Side-chain replacements in a minibinder against an archaeal RNA methyltransferase

The target was ribosomal RNA large subunit methyltransferase E from a Candidatus Bathyarchaeota archaeon, with this sequence: MTRNWRLERRRDHYYWRAKREGYRSRAAYKLLEIHRKYRLFRPGLKVLDLGCSPGGWLQVAGSMVGPKGKVLGVDVKPIKPFKAGNISFLQHDVRSPELPGFALKELGGKVDLVLSDVSPNISGVWEVDHARQMELAEAAYKTALETLKPRGCLLVKVFEGDLVEGFRKTLKKHFGRVRTVKPKASRSRSSEIYLLAEGFKAATNPPRTSGGTRAREDSGGTP

The starting design was a 63-residue minibinder: MKYTKIRLYYYDEDGEEIGESTVIYLKKLDEDELKSTVDFLIEQSADEDYAYDRIEVEVERVE

Computed backbone of the complex, before any changes:
């Protein structure tokens, strides 16, 4: 384990770049790349970061949303405290049913962006690890359903495999667009990809063809 | 909903606030757990590049 870690560090220019530039992990460069291409962040946004330890994505999000925005990070692993008033950390399981309600309370309402870079504890059995990763991705999706504003976005890590297409179809039910993203900063041998789901469709009103006069059916319509 | 929220406020030698950190647990920490957790968070704060003179800690526990 230690021997493999040293070899990866020497070949991984993003790892050494992160150490030089003060990022807590090389994962920061994945998010920076995605932001540069898709403009994820603006000043003032509310962001929920699932699987945030050690905090590279919190550094990026906190900086981008600025002092008028707010970021809540969630992980079972502790992180070193941030000295930034717009970042809060919740040490908790991202799969917990309590999480969405608490996130809404802590962030003062629905959020603009849900991020998930969660990884399972690796068992070494691919079928188990793929299923565990998918379970975590589905938990992030369920949290997004309960926490996102209309037109909000979900960015979620998955591993390439048989279950991804079903998950993509599930995301399409509630989002206007789902993109597949493979950052250059991802390790080349990794099967990790990200799904960027944009244009969240919150609670639906049945659209009538309302090109004419408002009829009273809006008041007496579907329950 | 039970939670413990720990806020750390960092001050420089002139008494100016230079940082704030918030850590939350979805459970009520008892006195021993709270002491250990606060000590840990203070220790972890020393690993940052921020120079600070003192830390003030605020704890909120909710049943």
């Amino acid at each position: 384990m230690t021997r493999n870690w040293r070899l990866e560090r020497r070949r991984d220019h993003y790892y050494w770049r992160a150490k030089r530039e003060g990022y807590r992990s090389r994962a920061a460069y994945k998010l920076l790349e995605i932001h540069r291409k898709y403009r994820l962040f603006r000043p003032g946004l509310k962001v929920l970061d699932l699987g945030c330890s050690p905090g590279g994505w919190l550094q990026v999000a906190g900086s981008m949303v600025g002092p008028k925005g707010k970021v809540l990070g969630v992980d079972v692993k502790p992180i070193k405290p941030f000295k930034a008033g717009n970042i809060s950390f919740l040490q908790h399981d991202v799969r917990s049913p309590e999480l969405p309600g608490f996130a809404l309370k802590e962030l003062g309402g629905k959020v603009d962006l849900v991020l998930s870079d969660v990884s399972p504890n690796i068992s070494g059995v691919w079928e188990v690890d793929h299923a565990r990763q998918m379970e975590l991705a589905e938990a992030a999706y369920k949290t997004a359903l309960e926490t996102l504003k209309p037109r909000g976005c979900l960015l979620v890590k998955v591993f390439e495999g048989d279950l991804v297409e079903g998950f993509r179809k599930t995301l399409k039910k509630h989002f206007g667009r789902v993109r597949t993203v493979k950052p250059k900063a991802s390790r080349s041998r990794s099967s990790e990809i990200y799904l960027l789901a944009e244009g969240f469709k919150a609670a639906t009103n049945p659209p009538r063809t309302s090109g004419g006069t408002r009829a009273r059916e809006d008041s007496g319509g579907t329950p | 909903m039970k939670y413990t929220k720990i806020r750390l406020y960092y001050y420089d030698e002139d008494g100016e606030e230079i940082g704030e950190s918030t850590v939350i647990y979805l459970k009520k920490l008892d006195e021993d757990e709270l002491k250990s957790t606060v000590d840990f968070l203070i220790e972890q704060s020393a690993d940052e590049d921020y120079a600070y003179d003192r830390i003030e800690v605020e704890v909120e526990r909710v049943e």

The site comprised a target loop from Pro78 to Gly85, a strand from Ile87 to Gln91 followed by His92, and a helix face bearing Glu98, Gly101, Phe102, Lys105 and Glu106. The binder's second strand paired with the target's strand through backbone hydrogen bonds. Its N-terminal residues met the target's helix, while its own helix and the following loop lay against the target's loop. Every structure and outcome here came from computer prediction, with nothing measured in an assay. Each trial made one replacement in the running best and was compared with it.

The first trial, I24N, scored above the starting design. Binder Ile24, in the pairing strand, had formed backbone hydrogen bonds with target Phe89 and Gln91 and rested against Leu90, Phe102 and Glu106. Asn24 gave up the Glu106 contact, kept the others, and added hydrogen bonds to target Ser88 and the Phe89 backbone. Its short amide apparently suited the polar groups along the strand's edge. Binder Met1, Tyr3 and Leu26 also gained contacts with target Gly101, Lys105 and Glu98, respectively. I24N was carried forward.

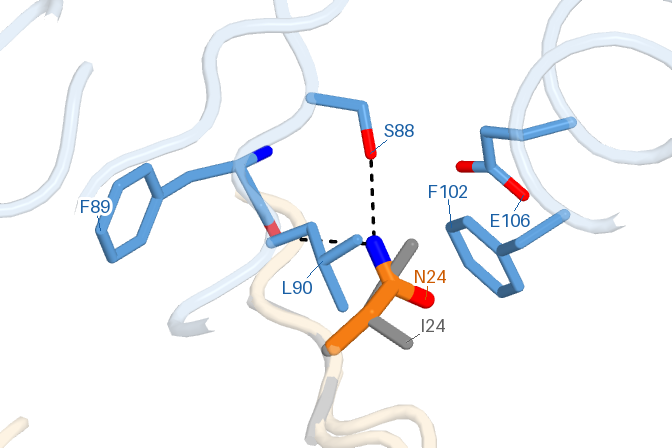
I24N beside target Ser88, Phe89, Leu90, Phe102 and Glu106, with the old side chain in gray, the new one in orange and target residues in blue. Only one of the repeated predictions is pictured each time, with dashes for its possible hydrogen bonds; the description keeps to bonds found in a majority of the models.

L26Q was strongly disfavored by the calculation. Binder Leu26, in the loop after the pairing strand, had nestled among target Leu90, His92, Glu98 and Phe102. With glutamine there, the model could not place the binder reliably, so no new contacts could be read. A polar amide was probably a poor substitute for leucine against the hydrophobic Leu90 and Phe102. Leu26 stayed.

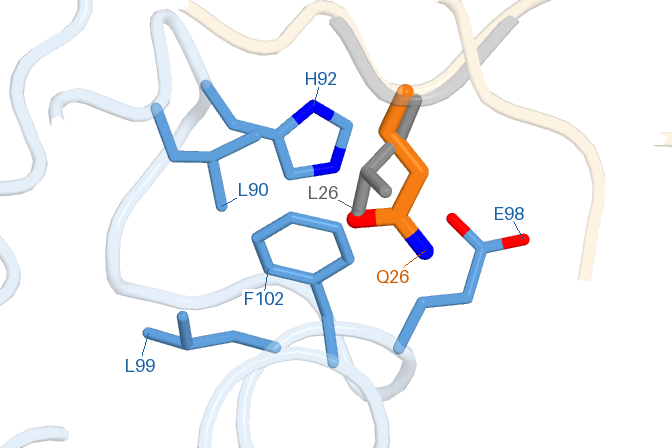
L26Q overlaid on the earlier pose, with target Leu90, His92, Glu98, Leu99 and Phe102.

E13K outperformed the running best in silico. Neither glutamate nor lysine at this binder loop position made a lasting contact with the target, so the contacts did not explain the gain. Reversing a charge might have eased repulsion within the acidic binder loop, but that was only a conjecture. Lys13 joined Asn24 in the running best.

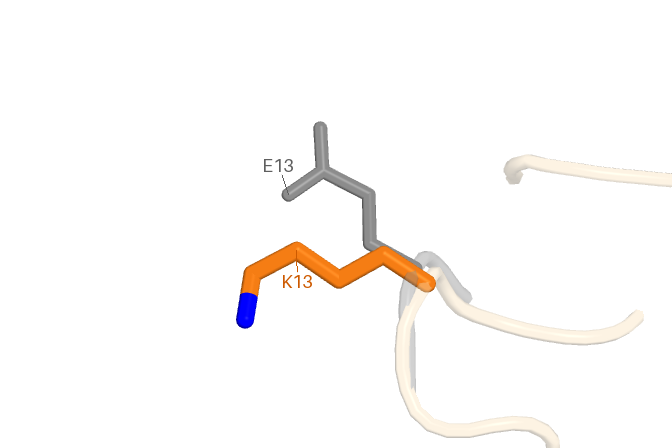
E13K, with no target residue near enough to be drawn.

L41F scored below the running best. Leu41, in the binder's helix, had only grazed target Pro81, whereas Phe41 lay against it. Binder Val23 gained a contact with target Phe89 and binder Tyr25 a hydrogen bond to Gln91, while binder Met1 lost touch with Gly101. Aromatic rings often sit well on proline, yet the added contacts brought no benefit, perhaps because the bulkier ring fitted less comfortably between the binder's helix and the target. Leucine was retained.

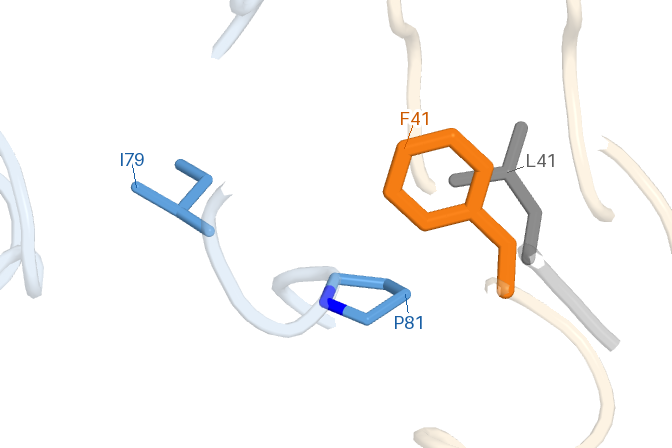
L41F with target Ile79 and Pro81.

With L26D, the design fell far below the running best. Where binder Leu26 had touched target Leu90, His92, Glu98 and Phe102, Asp26 reached only His92, to which it formed a hydrogen bond. The binder shifted, its Met1 moving from target Gly101 toward Leu90, His92 and Glu98, and its Tyr3 losing both the hydrogen bond and the packing it had with Lys105. The new hydrogen bond evidently could not make up for the lost hydrophobic cover, and a carboxylate near target Glu98 may have added repulsion. The replacement was discarded.

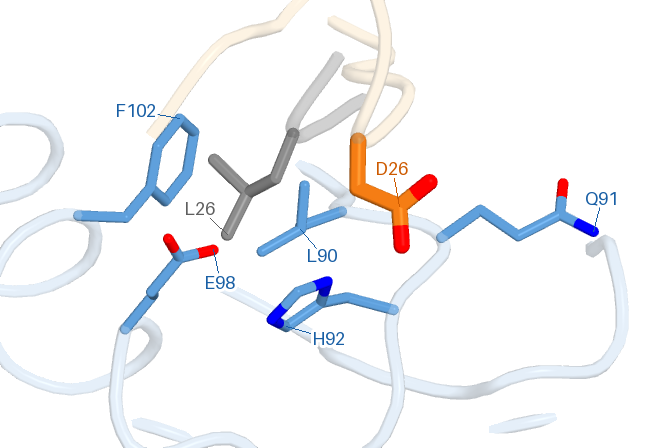
L26D with target Leu90, Gln91, His92, Glu98 and Phe102.

I18V scored about level with the running best. Position 18 lay in the binder's second strand, but neither residue engaged the target consistently. Both are β-branched and well suited to strands, so trimming one carbon plausibly disturbed little. Ile18 remained.

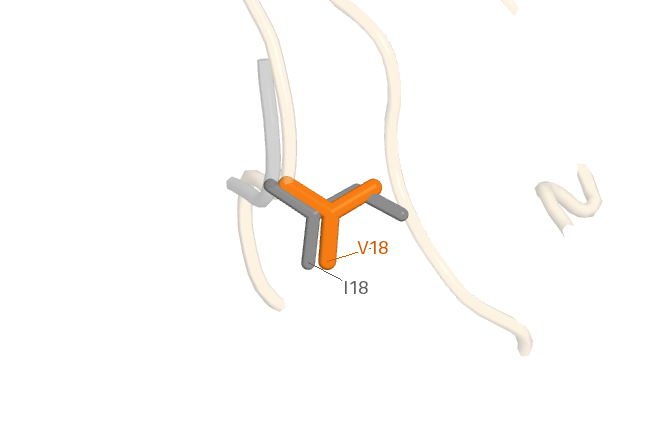
I18V, with no target residue within drawing range.

The calculation was indifferent to Y10W. Tyr10, in the binder's first strand, had leaned on target Lys83, and Trp10 did the same, while binder Leu41 picked up a contact with Pro81. Either aromatic ring could presumably cover the hydrocarbon part of the lysine side chain, leaving little for the larger one to add. Tyrosine was kept.

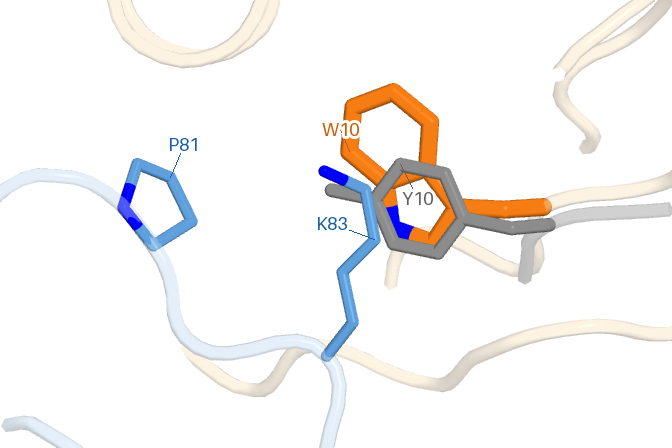
Y10W with target Pro81 and Lys83.

Y3E underperformed by a wide margin in silico. Tyr3, in the binder's first strand, had lain against target Phe102 and Lys105 and formed a hydrogen bond with the lysine. Glu3 still touched Phe102 and made a salt bridge with Lys105, but no longer packed along it, and binder Met1 lost its contacts with Gly101 and Phe102. The broad ring seemed to matter more than charge pairing, possibly because it also held the binder's N-terminus against the target's helix. Tyr3 stayed in place.

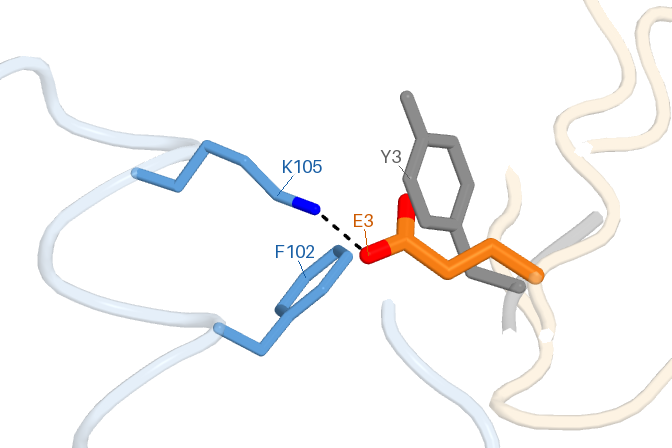
Y3E with target Phe102 and Lys105.

S45E was heavily disfavored by the calculation. Ser45, in the binder's helix, had used its backbone to form a hydrogen bond with target Lys83. Glu45 exchanged that bond for a salt bridge with the same lysine. A small side chain may have allowed a close approach that the longer glutamate obstructed, and exposed salt bridges often contribute little because water competes for both charges. The running best kept its serine.

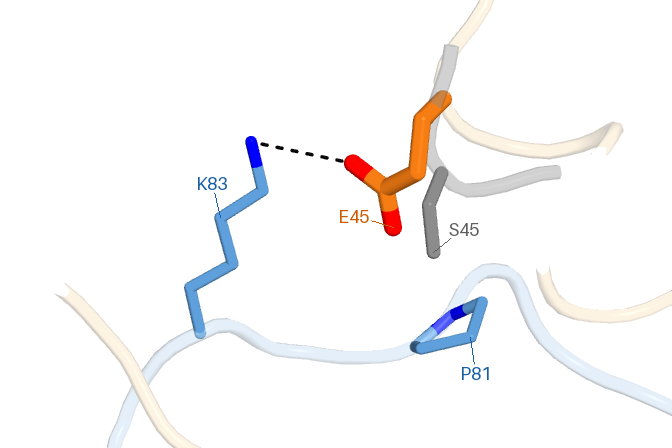
S45E with target Pro81 and Lys83.

F40E made no appreciable difference to the score. Phe40, in the binder's helix, had rested on target Pro78, whereas Glu40 found no stable partner. That the contact could be lost without penalty suggested that it had contributed little in this form. The replacement was not adopted.

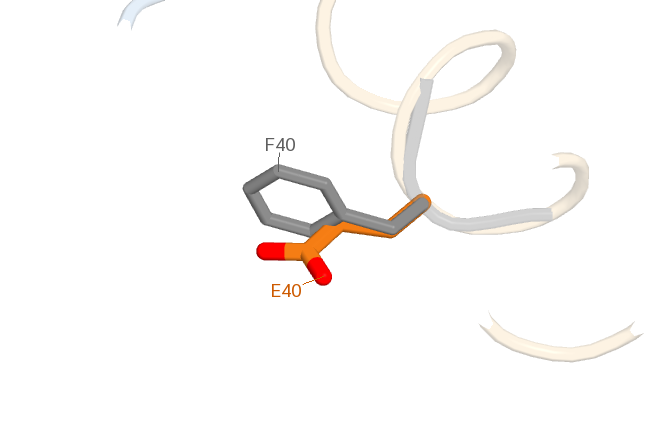
F40E with the old binder overlaid on the new pose and no target residue near enough to be drawn.

F40W scored above the running best. Binder Trp40 preserved the phenylalanine's contact with target Pro78 and extended to Ile79. The larger indole probably covered enough of this nonpolar stretch of loop to make a marginal contact useful, which would also explain why removing the smaller ring had cost nothing. Trp40 was carried forward with Lys13 and Asn24.

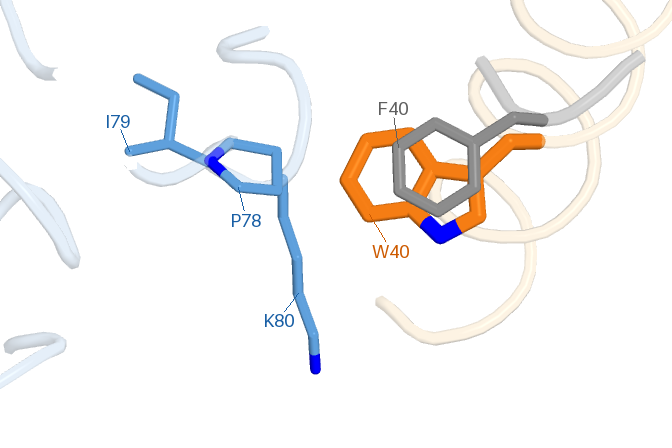
F40W with target Pro78, Ile79 and Lys80.

N24L underperformed the running best in silico. Binder Leu24 kept the backbone pairing with target Phe89 and Gln91 and packed against Phe89, Leu90, Phe102 and Glu106, but lacked the asparagine's hydrogen bonds to Ser88 and the Phe89 backbone. The pose moved: binder Tyr3 traded its packing on target Lys105 for Phe102, and binder Leu26 lost Glu98. As with the original isoleucine, hydrophobic contact appeared to be worth less here than a well-placed polar group. Asn24 was retained.

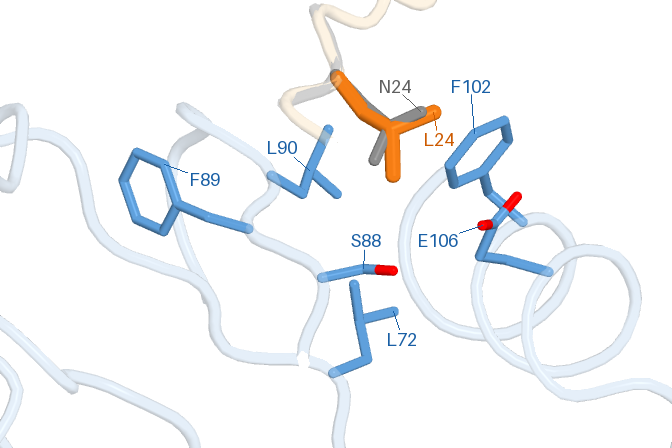
N24L with target Leu72, Ser88, Phe89, Leu90, Phe102 and Glu106.

N24Q scored far below the running best. In place of binder Asn24 and its hydrogen bonds to target Ser88 and Phe89, glutamine gave a complex too uncertain to interpret. It carries the same amide one methylene farther out, so polarity alone was not enough. The likely requirement was an amide at the particular reach of asparagine, and the running best was left as it was.

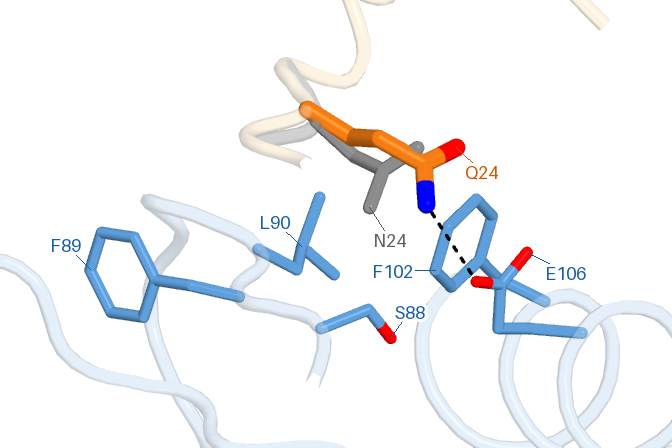
N24Q with target Ser88, Phe89, Leu90, Phe102 and Glu106.

Y50F was favored by the calculation. Tyr50, in the loop after the binder's helix, had lain against target Lys83, and Phe50 kept that contact. The ring was evidently sufficient without its hydroxyl, which had formed no hydrogen bond with the target. Removing an unpartnered polar group may have helped, although the contacts themselves showed no reason for the gain. Phe50 entered the running best.

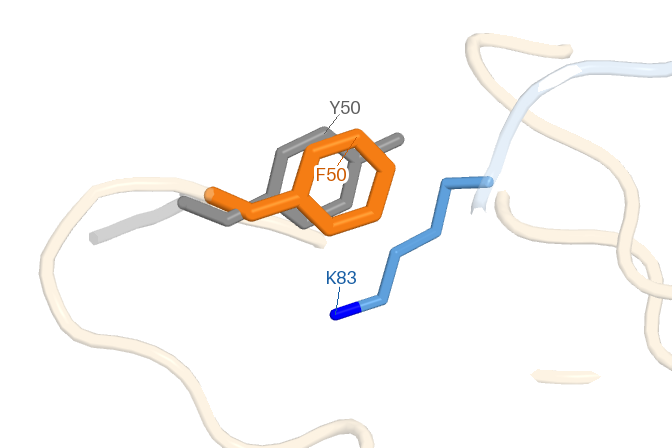
Y50F with target Lys83.

I18V, tried again on this updated design, scored about the same as the running best. Binder Ile18 had no persistent target contact, and Val18 merely brushed target Arg9, outside the main site. So faint a contact apparently counted for little, and isoleucine was again kept.

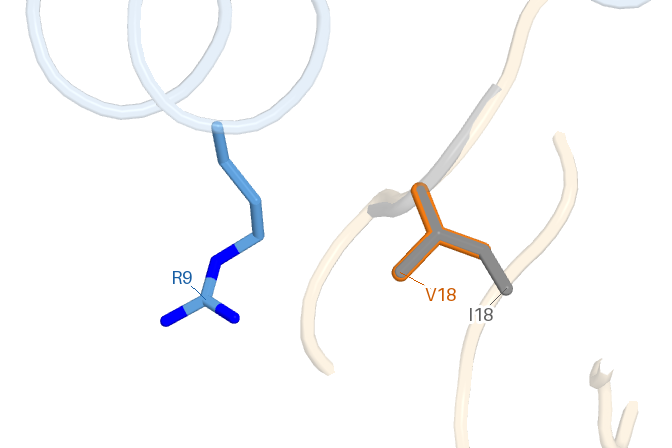
I18V near target Arg9, with the old binder overlaid on the new pose.

A46E was disfavored by the calculation. Neither alanine nor glutamate at this position, just past the binder's helix, held a contact with the target, so the interface offered no direct explanation. Another negative charge beside binder Asp47 and Glu48 might have unsettled the loop. Ala46 remained.

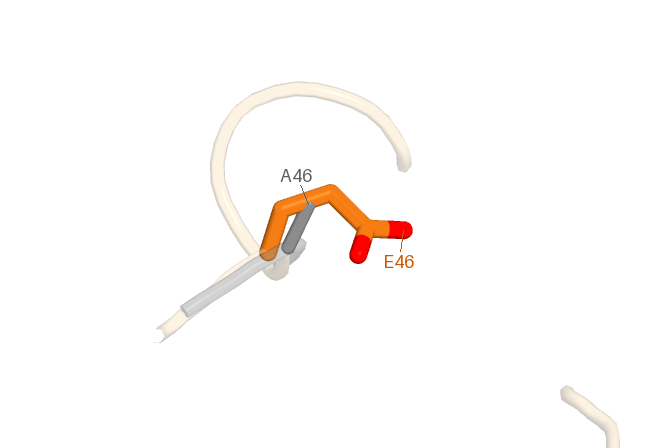
A46E, with no target residue close enough to appear.

L26K greatly underperformed in silico. Binder Leu26 had bridged target Leu90, His92, Glu98 and Phe102, and with lysine the model found no dependable placement for the binder. Lysine could in principle have paired with Glu98, but a positive side chain fared as poorly as the neutral amide and the acid had. Their shared loss of leucine's branched hydrophobic end was the likeliest cause, and Leu26 was kept.

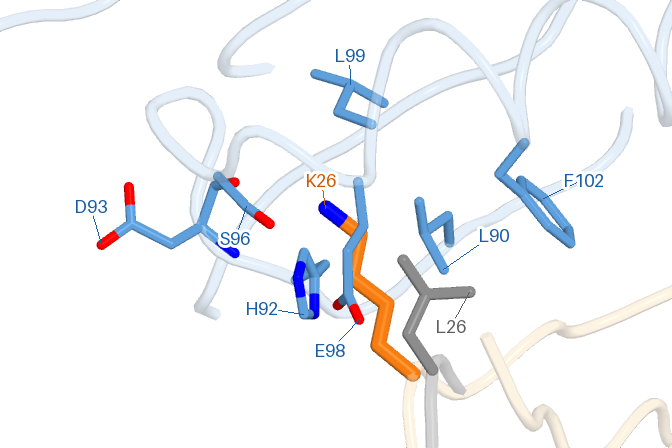
L26K overlaid on the earlier pose, with target Leu90, His92, Asp93, Ser96, Glu98, Leu99 and Phe102.

The best design overall was E13K+I24N+F40W+Y50F, which scored far above the start and had a confidently predicted interface. Its sequence was: MKYTKIRLYYYDKDGEEIGESTVNYLKKLDEDELKSTVDWLIEQSADEDFAYDRIEVEVERVE

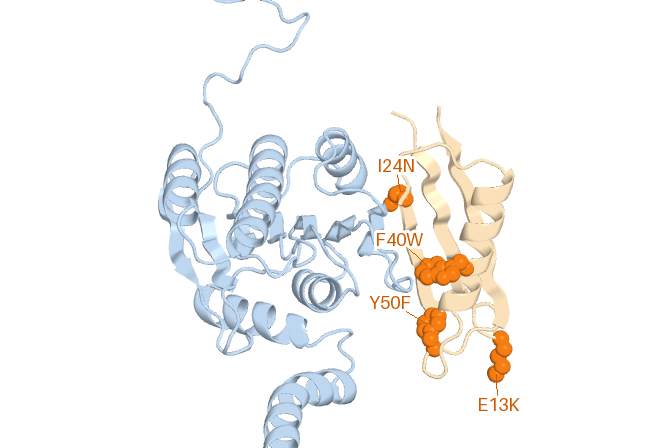
The final complex, with the target in pale blue, the binder in pale orange and the side chains that differ from the start as orange spheres.

Taken together, the predictions favored a binder that paired its strand with the target's, using the backbone of positions 20, 22 and 24 against target Ala84, Phe89 and Gln91. At binder position 24 they favored asparagine, whose short amide reached target Ser88 and the Phe89 backbone, over hydrophobic or longer side chains. Toward the target's helix, they favored hydrophobic leucine at position 26 against Leu90 and Phe102, and tyrosine at position 3 against Lys105. The salt bridge from binder Lys5 to target Glu106 persisted but was never tested.

Along the target's loop, the calculation preferred tryptophan at binder position 40 over Pro78 and Ile79, leucine rather than phenylalanine at 41, and small serine at 45. Target Lys83 was well served by aromatic rings, with tyrosine or tryptophan at binder position 10 and phenylalanine at 50. Away from the contacts, lysine at 13 and alanine at 46 were preferred to glutamate, for unclear reasons. Above all, the predictions argued against polar or charged residues at 26, glutamine at 24, and trading the ring at 3 or the serine at 45 for a salt bridge to a target lysine.